# A helical minibinder against gamma-glutamylcyclotransferase

A phenylalanine on a target strand, within reach of both binder helices, marked this site on gamma-glutamylcyclotransferase from Hyphomicrobiales. The site also held a proline, several arginines and a threonine-bearing loop.

Target sequence: MPLYFAYGANMDVAAMTTRCPKSRPLGLARLAGRRFIVMEAGYASVVRDTRTFVHGLLWDLALSDTPALDRYEEVSHGLYRKAVLPVSRRPAGFVQALIYIGSSAREGAPKSGYLENVIASARALGLPALYISHLESLLPTRC

Starting binder, 63 residues: SEEDEIEIKAQQIFEELMDIKEEEPSDEIDALIRLVLEVMHNPGLFEPFLRRYRAFMRRRRQQ

Predicted structure:
């Protein structure tokens, strides 16, 4: 029954529904005081930051789906750790939500296609334009 | 906005307090955690909360 805050690949509603078929999206939320990064492993994480929010999608995570989600996040292999943090919803309110935080704060290049898919999901959800510009700034540049 | 800035600071303090609790649990840290969560619902409580938080942190540094 936990609320789950997705800020990366699990903002893709179709993919998340396949992965967690009994869970339901609840709408947009944001996490204050953290910044979206791509960690060295090439996947998303969030690190403490004095000026920013991470935007994402809140899920009503079915108890039966939690093991599949933990496997996807490779919790047993130490890729992500679980935390419970307050997130703010629209139109109002704070809820405690499960979040997966990467085990490293060291930044690196995204896996091929990964961040592009996160950005596509952010656009489909209508996340703020400035936030999407931040995500785009993390794409590898040629020059 | 001023409310966005309060939200960010309250969240950062919340996470710092949770870190301290993991190492040094106490009734005082639990009370501070409850208070900072109240600030998230009522930003007007931020300045009174900050005074208590800063006093706690000063005492902790002296140990």
């Amino acid at each position: 029954m936990p609320l789950y805050f997705a800020y990366g690949a699990n903002m893709d509603v179709a993919a998340m529904t396949t992965r967690c078929p009994k869970s339901r999206p609840l709408g947009l939320a944001r996490l204050a005081g953290r910044r979206f990064i791509v960690m060295e492993a090439g996947y998303a994480s969030v690190v403490r930051d004095t000026r920013t929010f991470v935007h994402g999608l809140l899920w009503d995570l079915a108890l039966s789906d939690t093991p599949a989600l933990d496997r996807y996040e490779e919790v047993s292999h130490g890729l992500y750790r679980k935390a419970v943090l307050p997130v703010s919803r629209r139109p109002a309110g704070f809820v405690q939500a499960l979040i997966y935080i990467g085990s490293s704060a060291r930044e690196g290049a995204p896996k091929s296609g990964y961040l592009e898919n996160v950005i596509a999901s952010a656009r489909a959800l209508g996340l703020p334009a400035l936030y999407i510009s931040h995500l785009e700034s993390l794409l590898p540049t040629r020059c | 906005s001023e409310e966005d800035e309060i939200e960010i600071k309250a969240q950062q303090i919340f996470e710092e307090l949770m870190d301290i609790k993991e190492e040094e649990p106490s009734d005082e840290i639990d009370a501070l955690i409850r208070l900072v969560l109240e600030v998230m619902h009522n930003p007007g409580l931020f300045e009174p909360f900050l005074r208590r938080y800063r006093a706690f942190m000063r005492r902790r540094r002296q140990q």

All structures and binding effects here were model predictions, and experiments might show something different. Every mutation was made in the binder, and each mutant was compared with the running best, initially the starting design.

## Glu7 and Ile8 on the first helix

Glu7Thr replaced a glutamate that formed a salt bridge with target Arg30, hydrogen-bonded to Ser88 and lay against Ala32, Phe53 and Phe94. Predicted binding was sharply reduced, and no reliable pose emerged. Threonine, short and uncharged, probably could not reach the polar partners.

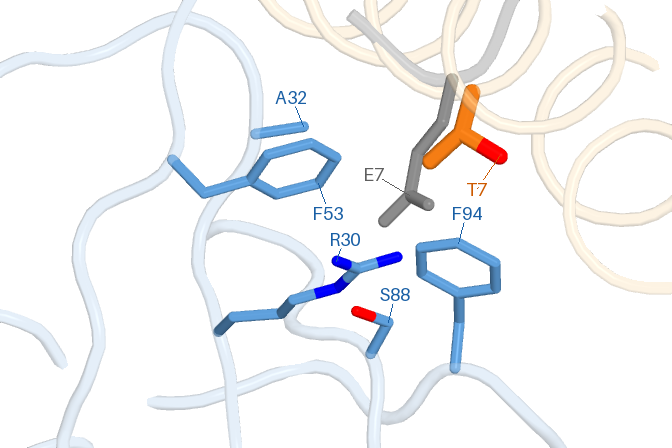
Glu7Thr near target Arg30, Ser88 and Phe94, with the old side chain gray, the new one orange and target residues blue. Only one of the repeated predictions is pictured each time, with dashes for its possible hydrogen bonds; some don't hold up in repeat predictions, and the text doesn't count them.

Ile8Lys + Met40Leu changed an isoleucine nestled against target Thr50, Arg51, Thr52 and Phe53, and a second-helix methionine touching Pro86 and Phe94. The mutant scored far below the start and could not be placed with confidence. Lysine may have been unwelcome beside Arg51, but the two effects were not separable.

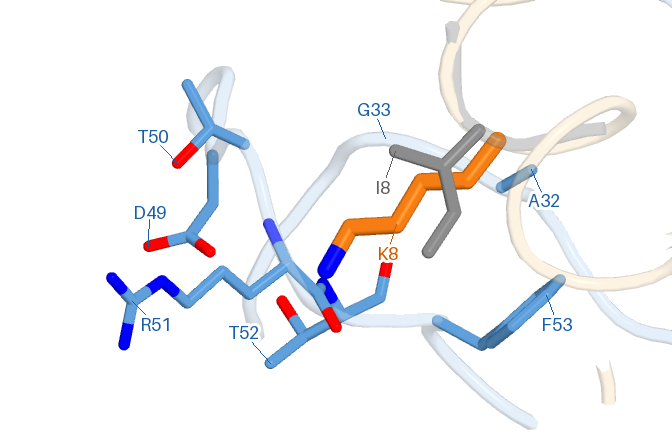
Ile8Lys laid onto the earlier pose, beside target Thr50 through Phe53.

Ile8Asp altered the same contact with target Thr50 through Phe53, this time alone. It was predicted to be highly deleterious, leaving the binding mode uncertain. Despite the nearby arginine, this spot appeared to need nonpolar bulk, and a carboxylate would be costly to strip of water.

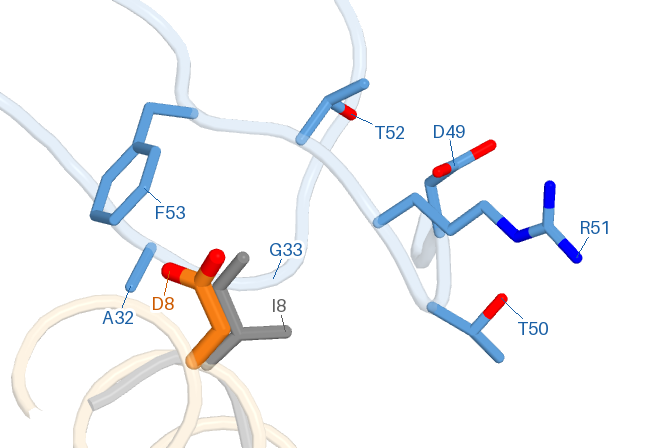
Ile8Asp laid onto the earlier pose, beside target Thr50 through Phe53.

Glu7Val + Leu37Met exchanged the partner of target Arg30 and Ser88, along with a leucine that only grazed Pro86. The pair was predicted to destabilize the complex severely. No dependable pose remained, and the loss of the glutamate seemed the likelier cause.

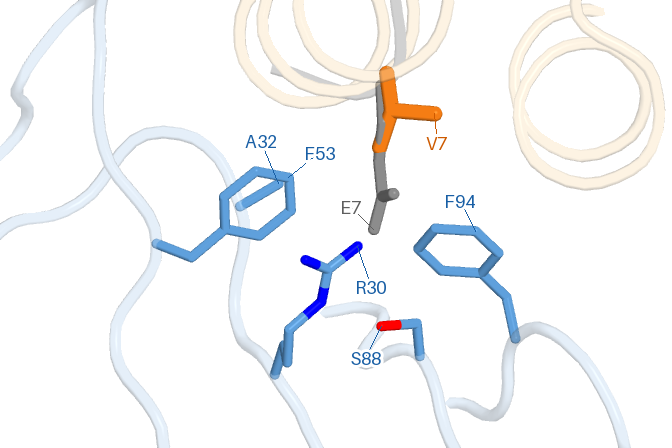
Glu7Val near target Arg30, Phe53, Ser88 and Phe94.

## Along the first helix

Gln12Pro + Asp19Trp removed a glutamine that hydrogen-bonded to the backbone of target Asp49 and touched Thr50, and an aspartate paired with Arg48. The mutant scored below the start, with no trustworthy pose. Proline tends to disrupt helices and tryptophan cannot form a salt bridge, so either could have contributed.

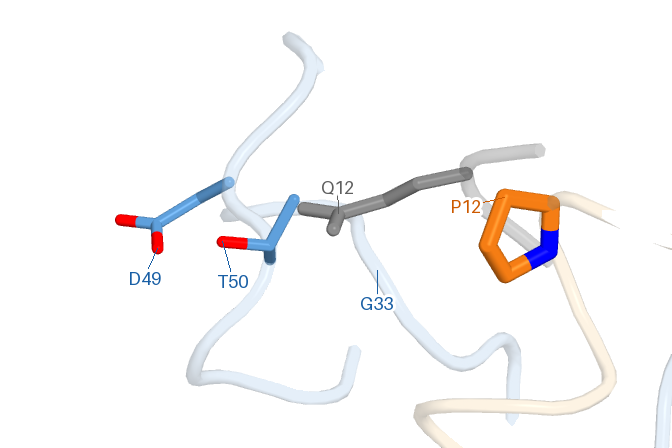
Gln12Pro beside target Gly33, Asp49 and Thr50.

Glu7Val, now by itself, again replaced the side chain linking target Arg30 and Ser88. It was predicted to be very harmful and gave no settled pose. Leu37Met was therefore not needed to explain the earlier loss; like threonine, valine presumably lacked the necessary reach and charge.

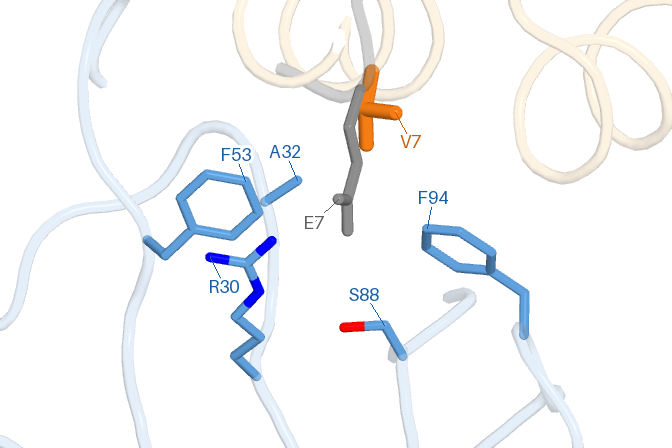
Glu7Val among target Arg30, Ala32, Phe53, Ser88 and Phe94.

## The second helix at target Phe94

His41Glu changed a histidine that rested on target Phe94. The mutation was predicted to be beneficial, and this mutant became the running best. Glu41 kept the packing and added a hydrogen bond to the Phe94 backbone. A carboxylate can accept a bond from an exposed backbone amide, which may have helped secure the second helix.

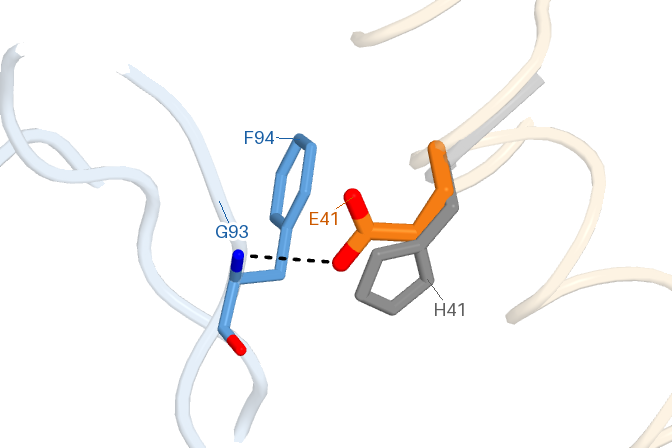
His41Glu beside target Gly93 and Phe94.

## Around target Arg34 and Arg48

Gln12Val + Glu15Met replaced the glutamine bonded to the target Asp49 backbone and a glutamate that bridged Arg34 and Arg48 while touching Leu85. Predicted binding was greatly reduced. The mutant had no convincing pose, plausibly because neither nonpolar side chain could reproduce those polar links.

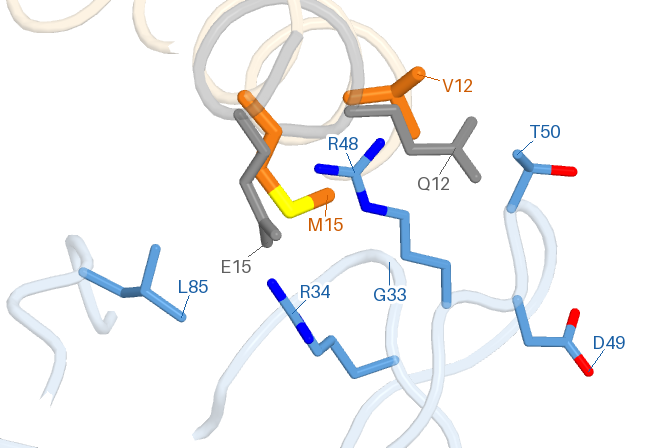
Gln12Val + Glu15Met near target Arg34, Arg48, Asp49 and Leu85.

Glu3Leu + Glu16Asp altered two glutamates with no lasting target contact. The mutant scored above the running best and replaced it, so both mutations were carried forward with Glu41. Leu3 still made no steady contact, whereas Asp16 formed a salt bridge with target Arg48, and binder Gln12 gained a hydrogen bond to the target Gly33 backbone. The shorter acid may have been better placed for the arginine, though neither mutation was tested alone.

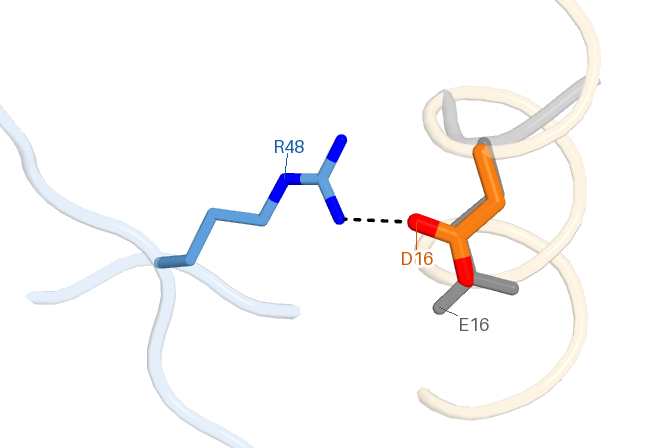
Glu16Asp beside target Arg48.

## Beside target Pro86 and Phe53

Lys9Arg + Phe14Tyr changed a lysine with no regular target partner and a phenylalanine lying on target Pro86. The pair was predicted to be neutral and was not kept. Arg9 remained unengaged, while Tyr14 touched Leu85 and Pro86 and hydrogen-bonded to Gln96. A bond at an exposed edge may merely have replaced one to water.

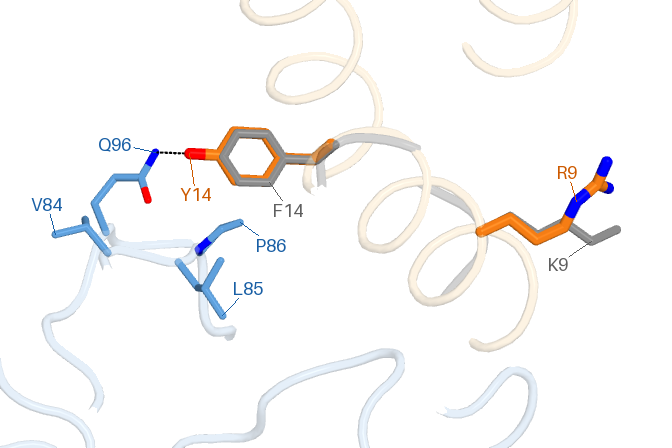
Lys9Arg + Phe14Tyr, with target Leu85, Pro86 and Gln96.

Asp4Tyr replaced an aspartate that paired with target Arg30 and touched Phe53. Predicted binding was reduced. The tyrosine lay against both residues, and binder Ile8 picked up a contact with target Gly33, but the salt bridge was gone. Added packing apparently did not make up for the charge.

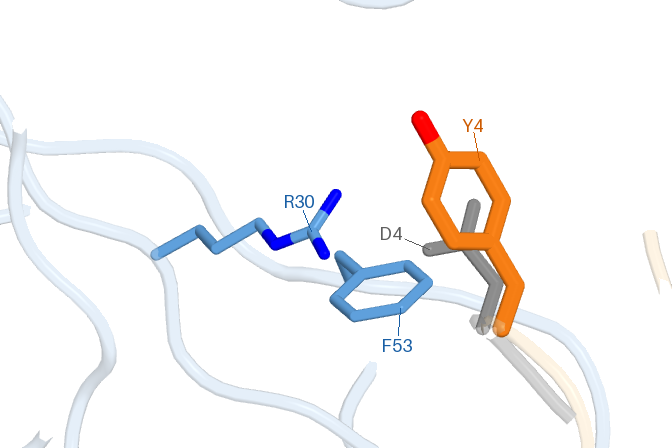
Asp4Tyr beside target Arg30 and Phe53.

Phe14Tyr, alone, added a hydroxyl to the ring on target Pro86. Predicted binding was essentially unchanged, and the running best stayed. Tyr14 again touched Leu85 and Pro86, but the bond to Gln96 did not recur, suggesting that it had been marginal.

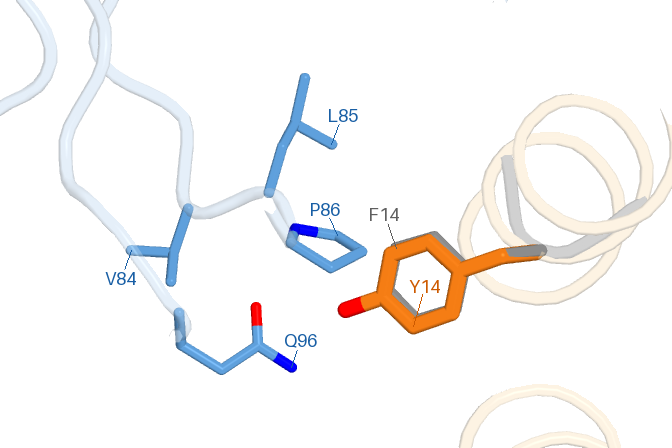
Phe14Tyr near target Leu85, Pro86 and Gln96.

## The middle of the interface

Glu15Phe replaced the acid that formed salt bridges with target Arg34 and Arg48 and leaned on Arg48 and Leu85. This mutant scored far below the running best, with no credible pose. Aromatic rings can stack on arginines, but this position seemed to require a negative charge.

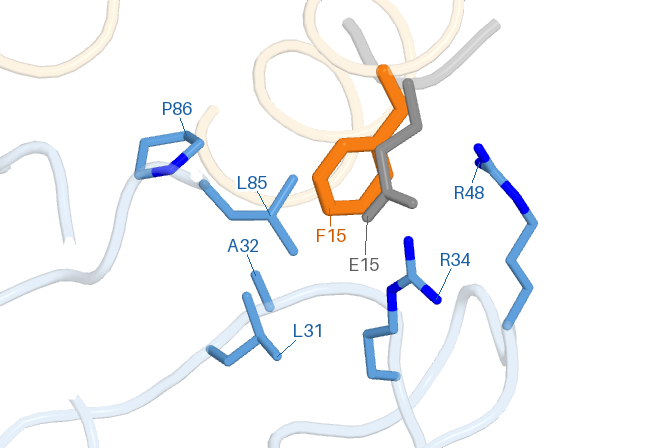
Glu15Phe near target Arg34, Arg48 and Leu85.

Gln11Tyr enlarged a residue that sat against target Ala32 and Pro86. It was predicted to destabilize the complex strongly, and the binder's placement became uncertain. The rigid ring was probably too large for the space, close to the target's strands.

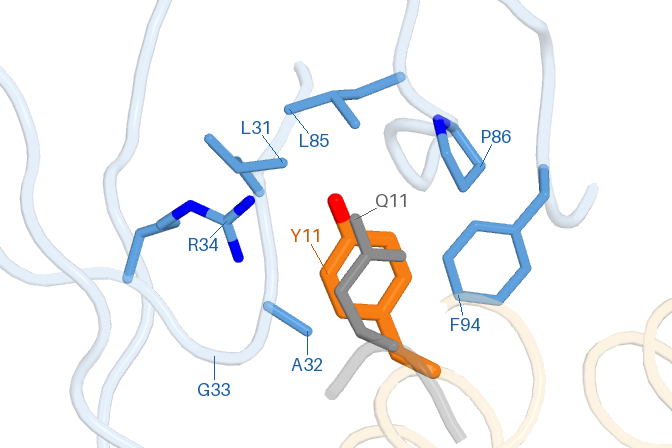
Gln11Tyr near target Ala32, Gly33 and Pro86.

Ile8Val + Phe14Arg changed the isoleucine on target Thr50 through Phe53 and the ring on Pro86. Together they were predicted to be strongly deleterious. Val8 retained Thr50 and Phe53 but lost Arg51 and Thr52; Arg14 still touched Pro86, and binder Glu41 lost its backbone hydrogen bond. Thinner packing or a new positive charge facing an arginine-rich site could each have been responsible.

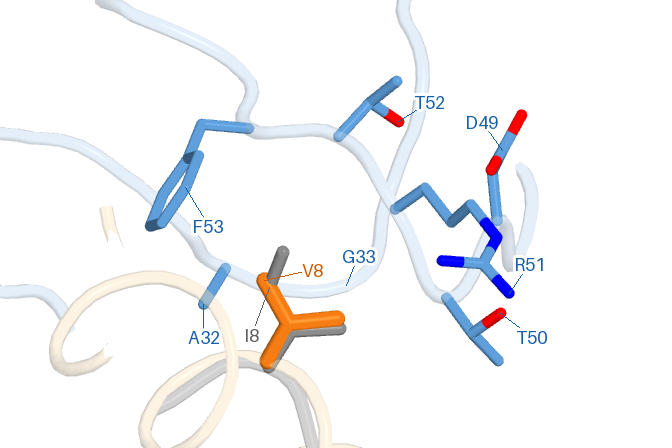
Ile8Val beside target Thr50 through Phe53.

## Both helices around target Pro86 and Phe94

Phe14Asn + Met40Ile altered the two residues' contacts with target Pro86 and, for the methionine, Phe94. The combination was predicted to be harmless, but without a gain it was not kept. Asn14 only brushed Leu85 and Pro86, Ile40 touched Phe94 alone, and Glu41 lost its hydrogen bond. Meanwhile, binder Gln11 bonded to the target Pro86 backbone and binder Met18 met target Leu85, which may have offset the losses.

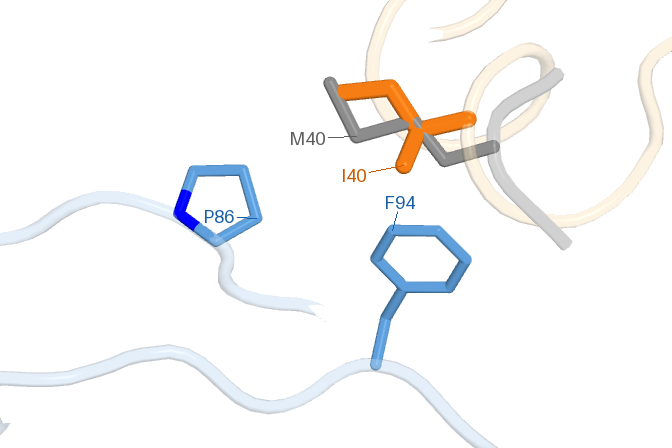
Met40Ile near target Pro86 and Phe94.

Gln11Lys + Glu41Gln replaced the glutamine against target Ala32 and Pro86 and the glutamate bonded to the Phe94 backbone. Predicted binding was heavily reduced, and no pose could be trusted. Since the preceding mutant had tolerated losing the Glu41 bond, a lysine confined at position 11 was the stronger suspect, although it was never isolated.

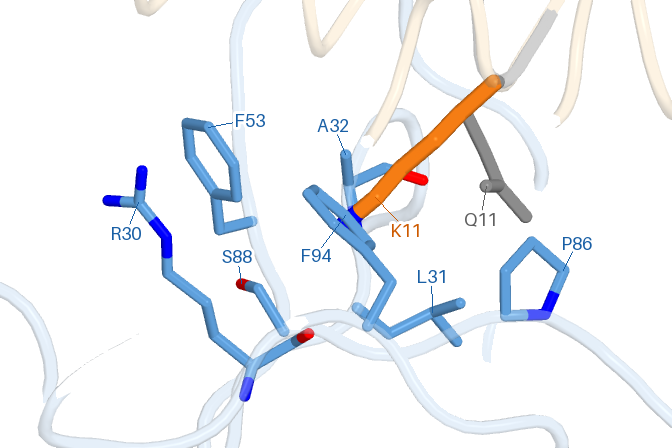
Gln11Lys laid onto the earlier pose, near target Ala32, Pro86 and Phe94.

## Polar contacts of the first helix

Glu7Arg + Gln12Tyr changed the partner of target Arg30 and Ser88, and the glutamine bonded to the Gly33 and Asp49 backbones. The mutant scored far below the running best and lacked a well-defined pose. Arg7 would be expected to repel target Arg30, and tyrosine may have fitted poorly against the loops.

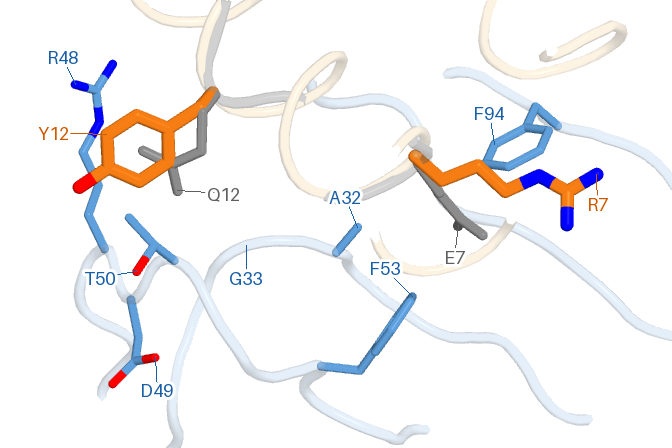
Glu7Arg + Gln12Tyr near target Gly33, Asp49, Phe53 and Phe94.

Gln12Met + Glu15Ile replaced that same backbone-binding glutamine and the glutamate spanning target Arg34 and Arg48. The mutations were predicted to be severely harmful, again without a reliable pose. As with the other nonpolar replacements at position 15, losing the acid was a likely cause, leaving the share of Gln12Met unknown.

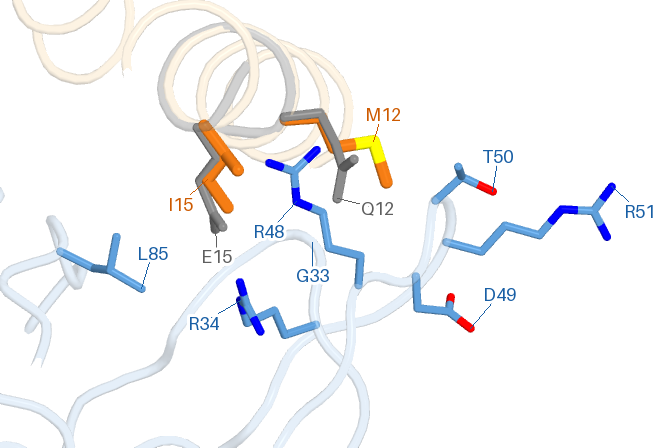
Gln12Met + Glu15Ile laid onto the earlier pose, near target Gly33, Arg34, Arg48 and Asp49.

## What the target favored

The best design overall carried Glu3Leu + Glu16Asp + His41Glu. It scored far above the start, and its interface was predicted with confidence.

Final binder: SELDEIEIKAQQIFEDLMDIKEEEPSDEIDALIRLVLEVMENPGLFEPFLRRYRAFMRRRRQQ

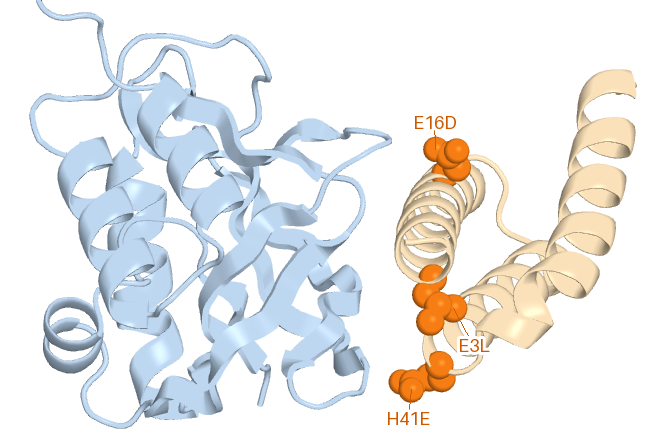
The final complex, with the target pale blue, the binder pale orange and side chains that differ from the start as orange spheres.

The predictions favored an acidic first helix matched to the target's arginines. Binder Glu7, reaching target Arg30 and Ser88, and binder Glu15, between target Arg34 and Arg48, had the strongest support. Asp4 was preferred over tyrosine at target Arg30. Binder Asp16 and Asp19 also paired with target Arg48, though their separate contributions were unresolved.

Between these charges, the predictions favored close fit: isoleucine at binder position 8 against target Thr50 through Phe53, and glutamine at 11 against target Ala32 and Pro86. Binder Gln12 supplied hydrogen bonds to the target's loop backbone; every mutant lacking it scored lower, but each carried a second mutation.

On the second helix, glutamate was favored over histidine at position 41, beside target Phe94, with binder Leu37 and Met40 covering target Pro86. Position 14 accepted tyrosine, or asparagine alongside Ile40, without predicted gain. The changes to avoid, according to the predictions, were removing the acids at binder positions 4, 7 or 15, putting a charge at 8, and crowding 11 with an aromatic ring.